The starting design is a 94-residue minibinder aimed at a PepSY domain-containing protein from Uabimicrobium amorphum.

Target sequence: MGIFKVTFKLESEYENELLNQSALIERDVDADDLDMVYQILDEGDYTEHIDDSVVIDIDSEEKPIVVNIEYVKIVDSSGTVVYEE

Starting design: HPKKTVYIYVNIEGNPELKELYDKILDKALDIIKNGLDASDFVDFVLKQGGKNALILAMRAIRYIVDDEDLSEENEQLAASIFQELFSLFVLAQ

A model of the two together, with the target as the first chain:
Amino acid sequence: MGIFKVTFKLESEYENELLNQSALIERDVDADDLDMVYQILDEGDYTEHIDDSVVIDIDSEEKPIVVNIEYVKIVDSSGTVVYEE
Amino acid sequence: HPKKTVYIYVNIEGNPELKELYDKILDKALDIIKNGLDASDFVDFVLKQGGKNALILAMRAIRYIVDDEDLSEENEQLAASIFQELFSLFVLAQ
């Protein structure tokens, strides 16, 4: 129970692989246990932990930047790694 | 475990200030990339504009240049390194 530190990998997706870049971001998740962390992450939209300014416009000539997000590491409140790819 | 996909863009159509910002960023990016100049000079220029819109428009400009310009291998690598730094800054701004 407590604050879990969840690391997300954000990866840009583009036809030209030179522009396929990745970055990591860490966020705190308050949960009773690891099973609750999994429920929060798997049921939620990761954007509330990242950024809620994302806009989709299917009628625009502008191509959006496509970003794939997945969690790759979870550390519990004692500092123990409880999940890692 | 599942991946989630998000789409990031700034609509410049009908917004003259954003259009002007994009044009300025694109002109600067072309100068830096086509002349093999310093990536940090471009990134500093973008950060001076301020805000997430400038970062998003800069990434769009780099993508446009890579797609539409005949770049040397060295200048393609410069463009990729710029995009990587902009993407990292965008992620940090979240």
């Amino acid at each position: 129970m407590g604050i879990f530190k969840v690391t997300f990998k954000l990866e840009s997706e583009y036809e030209n692989e030179l522009l396929n870049q990745s970055a990591l971001i860490e966020r705190d998740v308050d949960a009773d246990d690891l099973d609750m962390v999994y429920q929060i992450l798997d049921e939620g939209d990761y954007t509330e932990h990242i950024d809620d300014s994302v806009v989709i416009d299917i009628d625009s000539e502008e191509k959006p930047i496509v970003v794939n997000i997945e969690y790759v590491k979870i550390v519990d409140s004692s500092g123990t790694v409880v999940y890692e790819e | 475990h599942p991946k989630k996909t998000v789409y990031i863009y700034v609509n410049i159509e009908g917004n003259p200030e954003l259009k002007e910002l994009y044009d300025k960023i694109l002109d600067k990016a072309l100068d830096i990339i086509k002349n093999g100049l310093d990536a940090s000079d471009f990134v500093d220029f973008v950060l001076k504009q301020g805000g997430k819109n400038a970062l998003i428009l800069a990434m769009r400009a780099i993508r446009y240049i890579v797609d539409d310009e005949d770049l040397s291998e060295e200048n393609e690598q410069l463009a990729a390194s710029i995009f990587q730094e902009l993407f990292s800054l965008f992620v940090l701004a979240q």

The structures are predicted, and every verdict on binding is computed from them, not measured.

The binder's first strand pairs with the target strand running from I65 to I69, and its N-terminus lies against target Y71. Its third helix reaches target Y14, L19 and E62, while its fourth crosses target L18 and the sheet around L10 and A23. Each candidate is built from and compared with the best design so far, called the template. Mutations always refer to the binder.

## Candidate 1

Problem: What does I12P+M59F, in a loop and the third helix, do to binding?

Solution: The pair is predicted to be tolerated, and the template stays. Neither residue at position 12 makes steady contact with the target. Phenylalanine rests on target I65 as methionine did, one hydrophobic side chain apparently standing in for another.

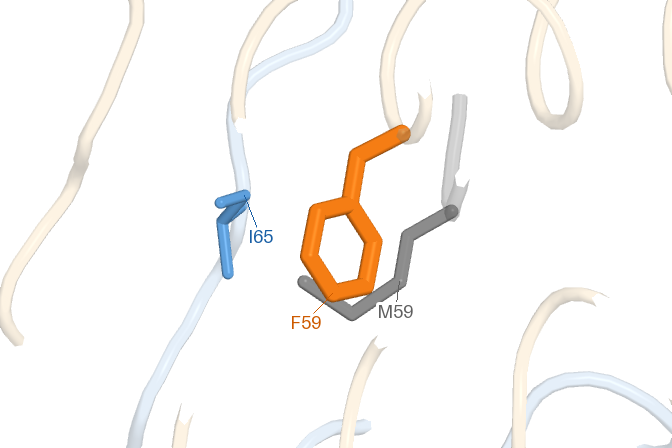
M59F beside target I65, with the old side chain in gray, the new one in orange and target residues in blue. Only one of the repeated predictions is pictured each time, with dashes for its possible hydrogen bonds; the discussion ignores those that don't recur across predictions.

## Candidate 2

Problem: How does H1S, at the N-terminus, fare?

Solution: It is predicted to be advantageous and becomes the template. Histidine lay against target Y71, Y83 and E85, with hydrogen bonds to Y71 and Y83. Serine adds a bond to target Y46 and pairs backbone to backbone with Y71, while binder P2 gains a backbone bond to Y46. The smaller side chain probably lets the main chain settle closer.

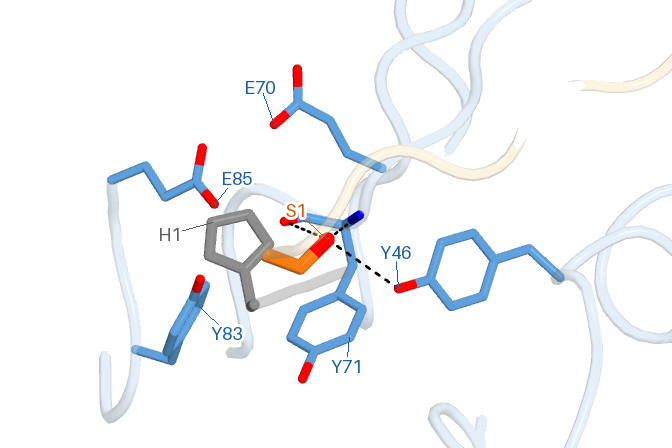
H1S with target Y46, Y71, Y83 and E85.

## Candidate 3

Problem: What follows from K4R in the first strand?

Solution: Predicted binding is about the same, so lysine stays. Arginine gives up lysine's hydrogen bonds to the backbone of target D42 and G44, but still touches Y46 and pairs with I69. Those side-chain bonds seem dispensable.

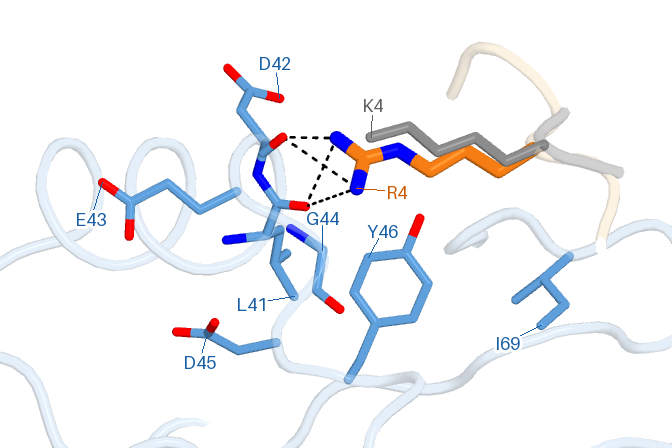
K4R with target D42, G44, Y46 and I69.

## Candidate 4

Problem: And K4R+Y7E, both in that strand?

Solution: This combination is predicted to be tolerated, without replacing the template. Arginine now bonds to the backbone of target L41, D42 and G44, as suits a positive group near carbonyl oxygens. Glutamate keeps tyrosine's contact with target P64 but loses V66.

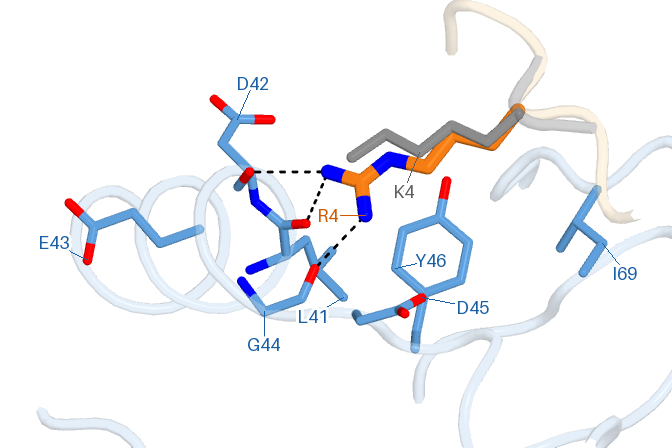
K4R with target L41, D42, G44 and Y46.

## Candidate 5

Problem: How does V6I, midway along the strand, compare?

Solution: The prediction is neutral, and valine is kept. Both residues touch target T47, V67 and I69 and pair with the V67 backbone. Both are branched and suit strands, and the extra carbon finds no new partner.

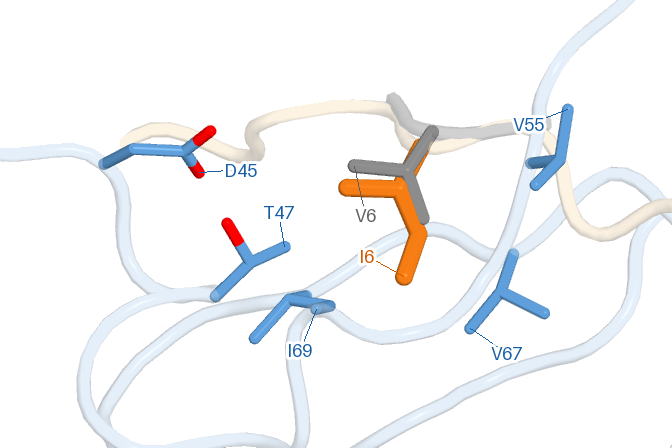
V6I with target T47, V67 and I69.

## Candidate 6

Problem: What is the effect of E76L+Q84K in the fourth helix?

Solution: The mutations are predicted to be tolerated and are not carried forward. Leucine takes over glutamate's contact with target L18, and lysine takes over glutamine's with Q21. These contacts appear to depend little on charge.

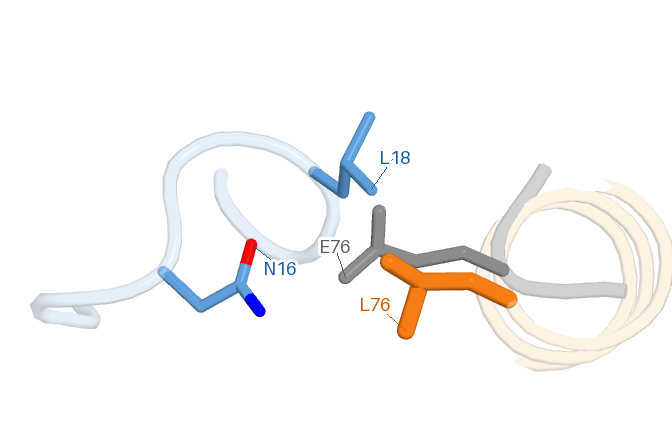
E76L with target N16 and L18.

## Candidate 7

Problem: How does Y7E+A80G, in the strand and fourth helix, perform?

Solution: Little change in binding is predicted, and the template stands. Glutamate again keeps target P64 and loses V66. Alanine rested on target L18, whereas glycine only grazes L18 and Q21. Neither lost contact looks essential.

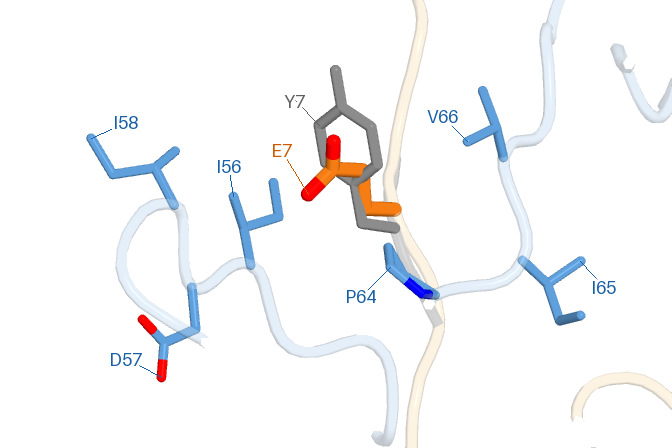
Y7E with target P64 and V66.

## Candidate 8

Problem: What happens with I8F+Q94N, at the strand's end and the C-terminus?

Solution: The pair is predicted to be tolerated and is set aside. Phenylalanine preserves the pairing with target I65 and the contact with V67, and also reaches S53. The shorter asparagine loses target I50 but keeps the backbone bond to R27.

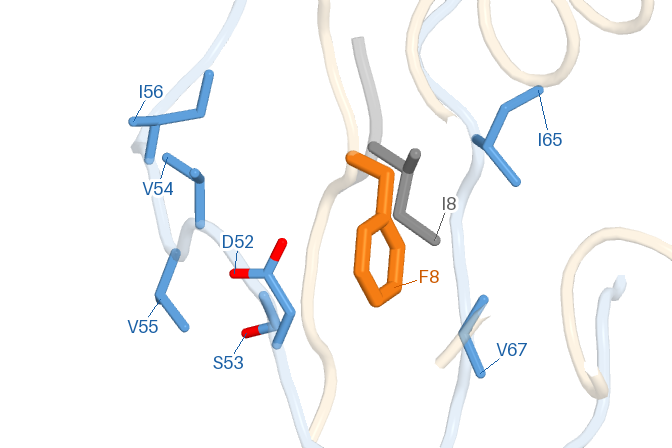
I8F with target S53, I65 and V67.

## Candidate 9

Problem: What does S1L do at the N-terminus?

Solution: It is predicted to be damaging, so serine stays. Leucine leans on target Y71 and Y83 but makes none of serine's hydrogen bonds. Its bulk probably keeps the terminal backbone from its partners, and hydrophobic contact does not appear to make up the loss.

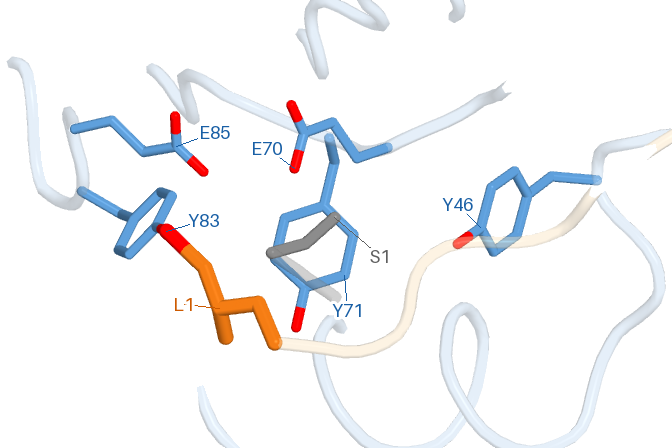
S1L with target Y46, Y71, Y83 and E85.

## Candidate 10

Problem: How does S1H+R60Y, at the N-terminus and in the third helix, fare?

Solution: The predicted effect is damaging, and the template holds. Histidine touches target Y71 and Y83 without serine's hydrogen bonds. Tyrosine lies on target E62 and I65 but cannot form arginine's salt bridge to E62. Undoing H1S could account for the decline, leaving the share of R60Y unknown.

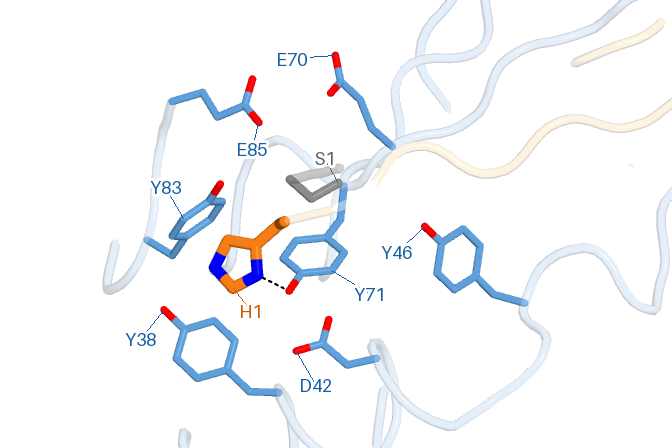
S1H with target Y46, Y71, Y83 and E85.

## Candidate 11

Problem: What follows from P2G in the N-terminal loop?

Solution: P2G is predicted to be damaging and is dropped. Proline's backbone bond to target Y46 disappears, and glycine only brushes the surface. Binder S1 also loses its bonds to target Y46 and Y71. Proline's rigid ring probably holds the terminus in position.

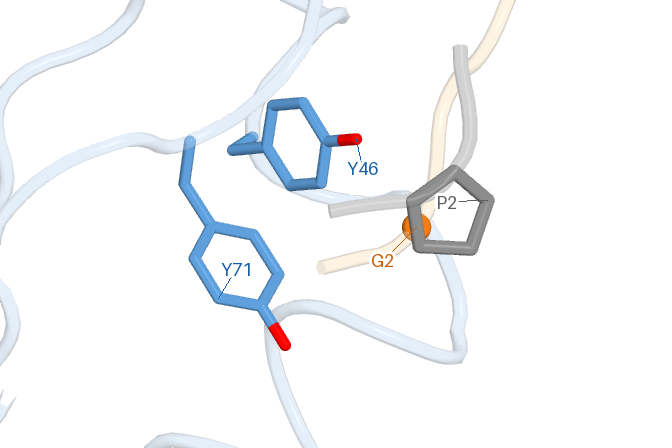
P2G with target Y46 and Y71.

## Candidate 12

Problem: What is the effect of F83R+Q94N, in the fourth helix and at the C-terminus?

Solution: Together they are predicted to be damaging, so neither is kept. Phenylalanine lay against target S12, Y14, L19 and Q21. Arginine stays there and hydrogen-bonds to S12 and Y14, but brings charge to a partly hydrophobic patch. Asparagine again loses target I50. Since Q94N was tolerated alongside I8F, F83R is the likelier cause, though it is not tested alone.

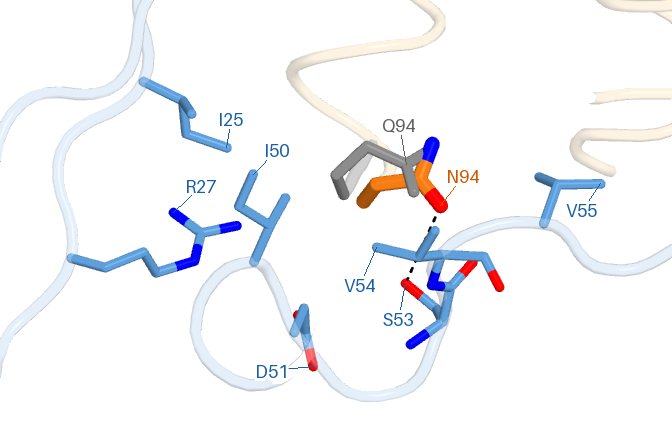
Q94N with target R27, I50 and D51.

## Candidate 13

Problem: How does P2S+Q94Y, near opposite ends of the chain, compare?

Solution: This candidate is predicted to be damaging, and the template remains. Serine at position 2 loses proline's bond to target Y46, and binder S1 loses its Y46 bond and Y71 pairing. Tyrosine adds contact with target V54 and a hydrogen bond to D51. The resemblance to P2G points toward the missing proline, although the two mutations cannot be separated.

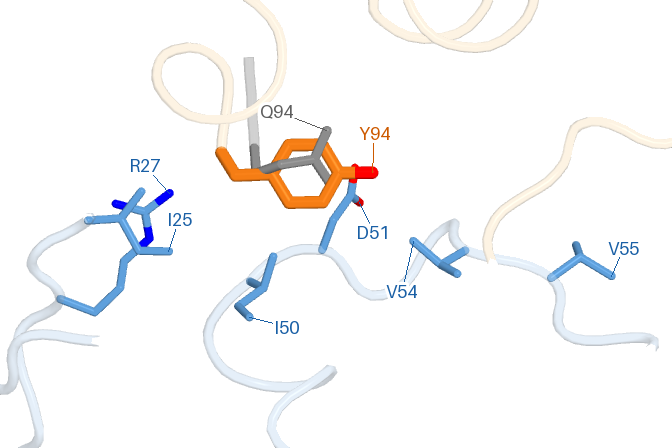
Q94Y with target R27, I50, D51 and V54.

## Candidate 14

Problem: What does R60Q do in the third helix?

Solution: It is predicted to be tolerated, with arginine staying in the template. The salt bridge to target E62 goes, and glutamine touches I65 instead. The bridge seems to add little, as is common when water competes for charged groups.

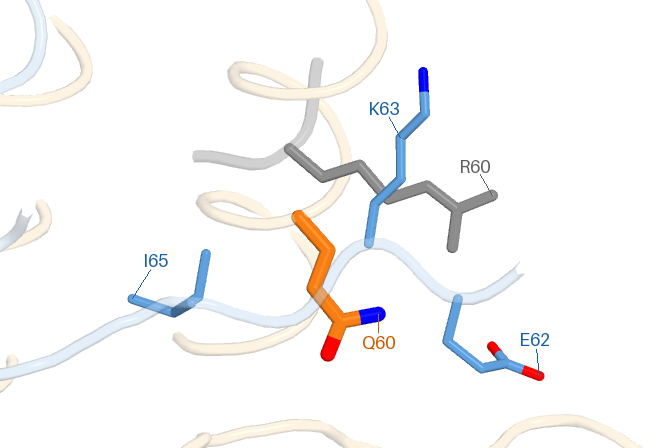
R60Q with target E62 and I65.

## Candidate 15

Problem: How does S1G fare at the N-terminus?

Solution: The predicted result is neutral, and serine is retained. Glycine lacks serine's bond to target Y46 but keeps the backbone bonds to Y71, Y83 and E85. Taken with leucine and histidine, this suggests that small size matters more here than a hydroxyl group.

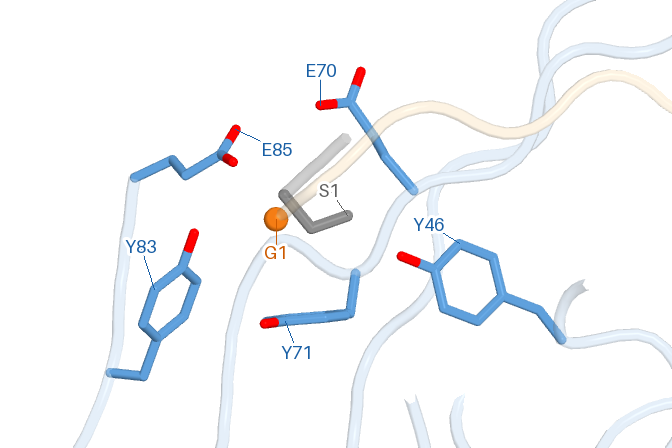
S1G with target Y46, Y71, Y83 and E85.

## Candidate 16

Problem: What happens with V6A+Y64K, in the strand and third helix?

Solution: The pair is predicted to be advantageous and becomes the template. Alanine gives up valine's side-chain contacts with target T47, V67 and I69 but keeps the V67 pairing. Binder Y7 and Y9 gain backbone bonds to target V55 and S53, so the strand now has partners on both sides. A smaller residue may make room for this. Position 64 makes no steady target contact before or after, but it could act through the binder's fold, so neither mutation can take sole credit.

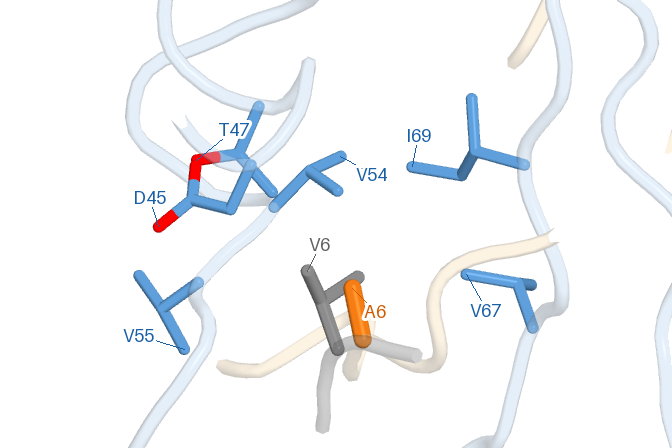
V6A with target T47, V55, V67 and I69.

## Candidate 17

Problem: What is the effect of F87I in the fourth helix?

Solution: It is predicted to be severely damaging, and phenylalanine stays. The ring spanned target L10, S12, Q21, S22, A23 and V67. With isoleucine, the binder cannot be placed reliably, so no new contacts can be described. A shorter, branched side chain probably cannot fill the space that the flat ring occupies.

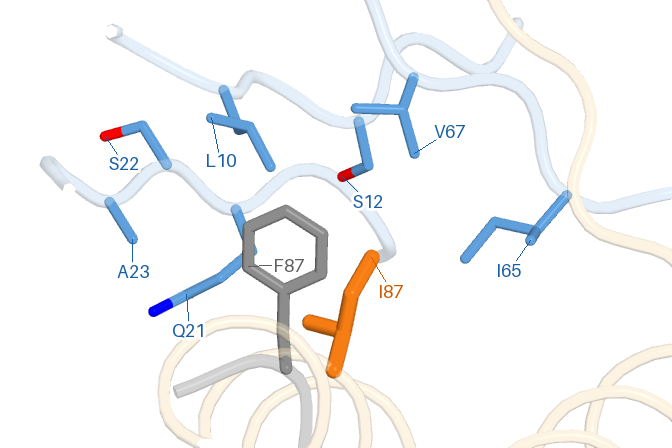
F87I with target L10, S12, Q21, A23 and V67.

## Candidate 18

Problem: How does F90W, further along that helix, compare?

Solution: Tryptophan is predicted to be tolerated, and the template is unchanged. It keeps phenylalanine's contact with target V54 and also reaches L10. There appears to be room for the larger ring, but no clear gain from it.

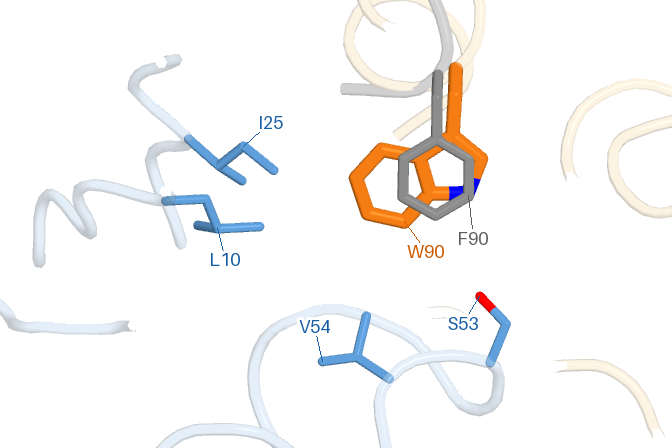
F90W with target L10 and V54.

## What the target wants

The best design overall is candidate 16, carrying H1S+V6A+Y64K. Its modelled interface is confident, and it is predicted to bind far better than the start.

Final design: SPKKTAYIYVNIEGNPELKELYDKILDKALDIIKNGLDASDFVDFVLKQGGKNALILAMRAIRKIVDDEDLSEENEQLAASIFQELFSLFVLAQ

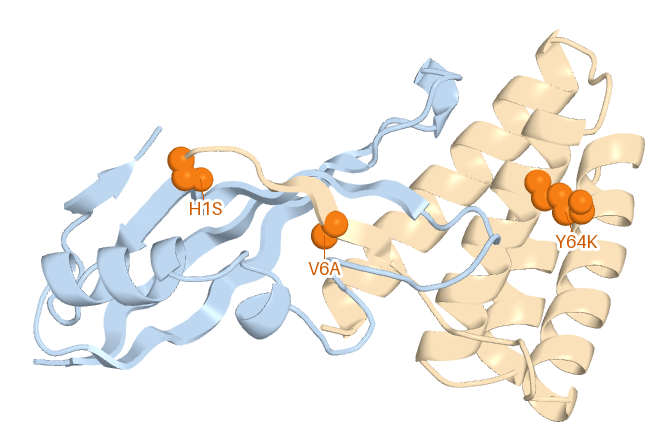
The whole final complex, with the target in pale blue, the binder in pale orange and the side chains that differ from the start as orange spheres.

The predictions favor a binder strand that pairs with target I65, V67 and I69 on one side and S53 and V55 on the other. That arrangement appears with alanine at binder position 6, introduced together with lysine at 64. At the N-terminus, they favor serine or glycine followed by proline, which seems to keep the backbone bonded to target Y71, Y83 and E85.

In the fourth helix, they strongly favor phenylalanine at binder position 87, over target L10, A23 and V67, and more tentatively at 83, beside target L19. Binder positions 4, 7, 8, 59, 60, 76, 80, 84 and 90 accept at least some substitution with little predicted change.

The changes to avoid, on these predictions, are a bulky first residue, loss of proline at position 2, isoleucine in place of the ring at 87 and, probably, a charged side chain at 83.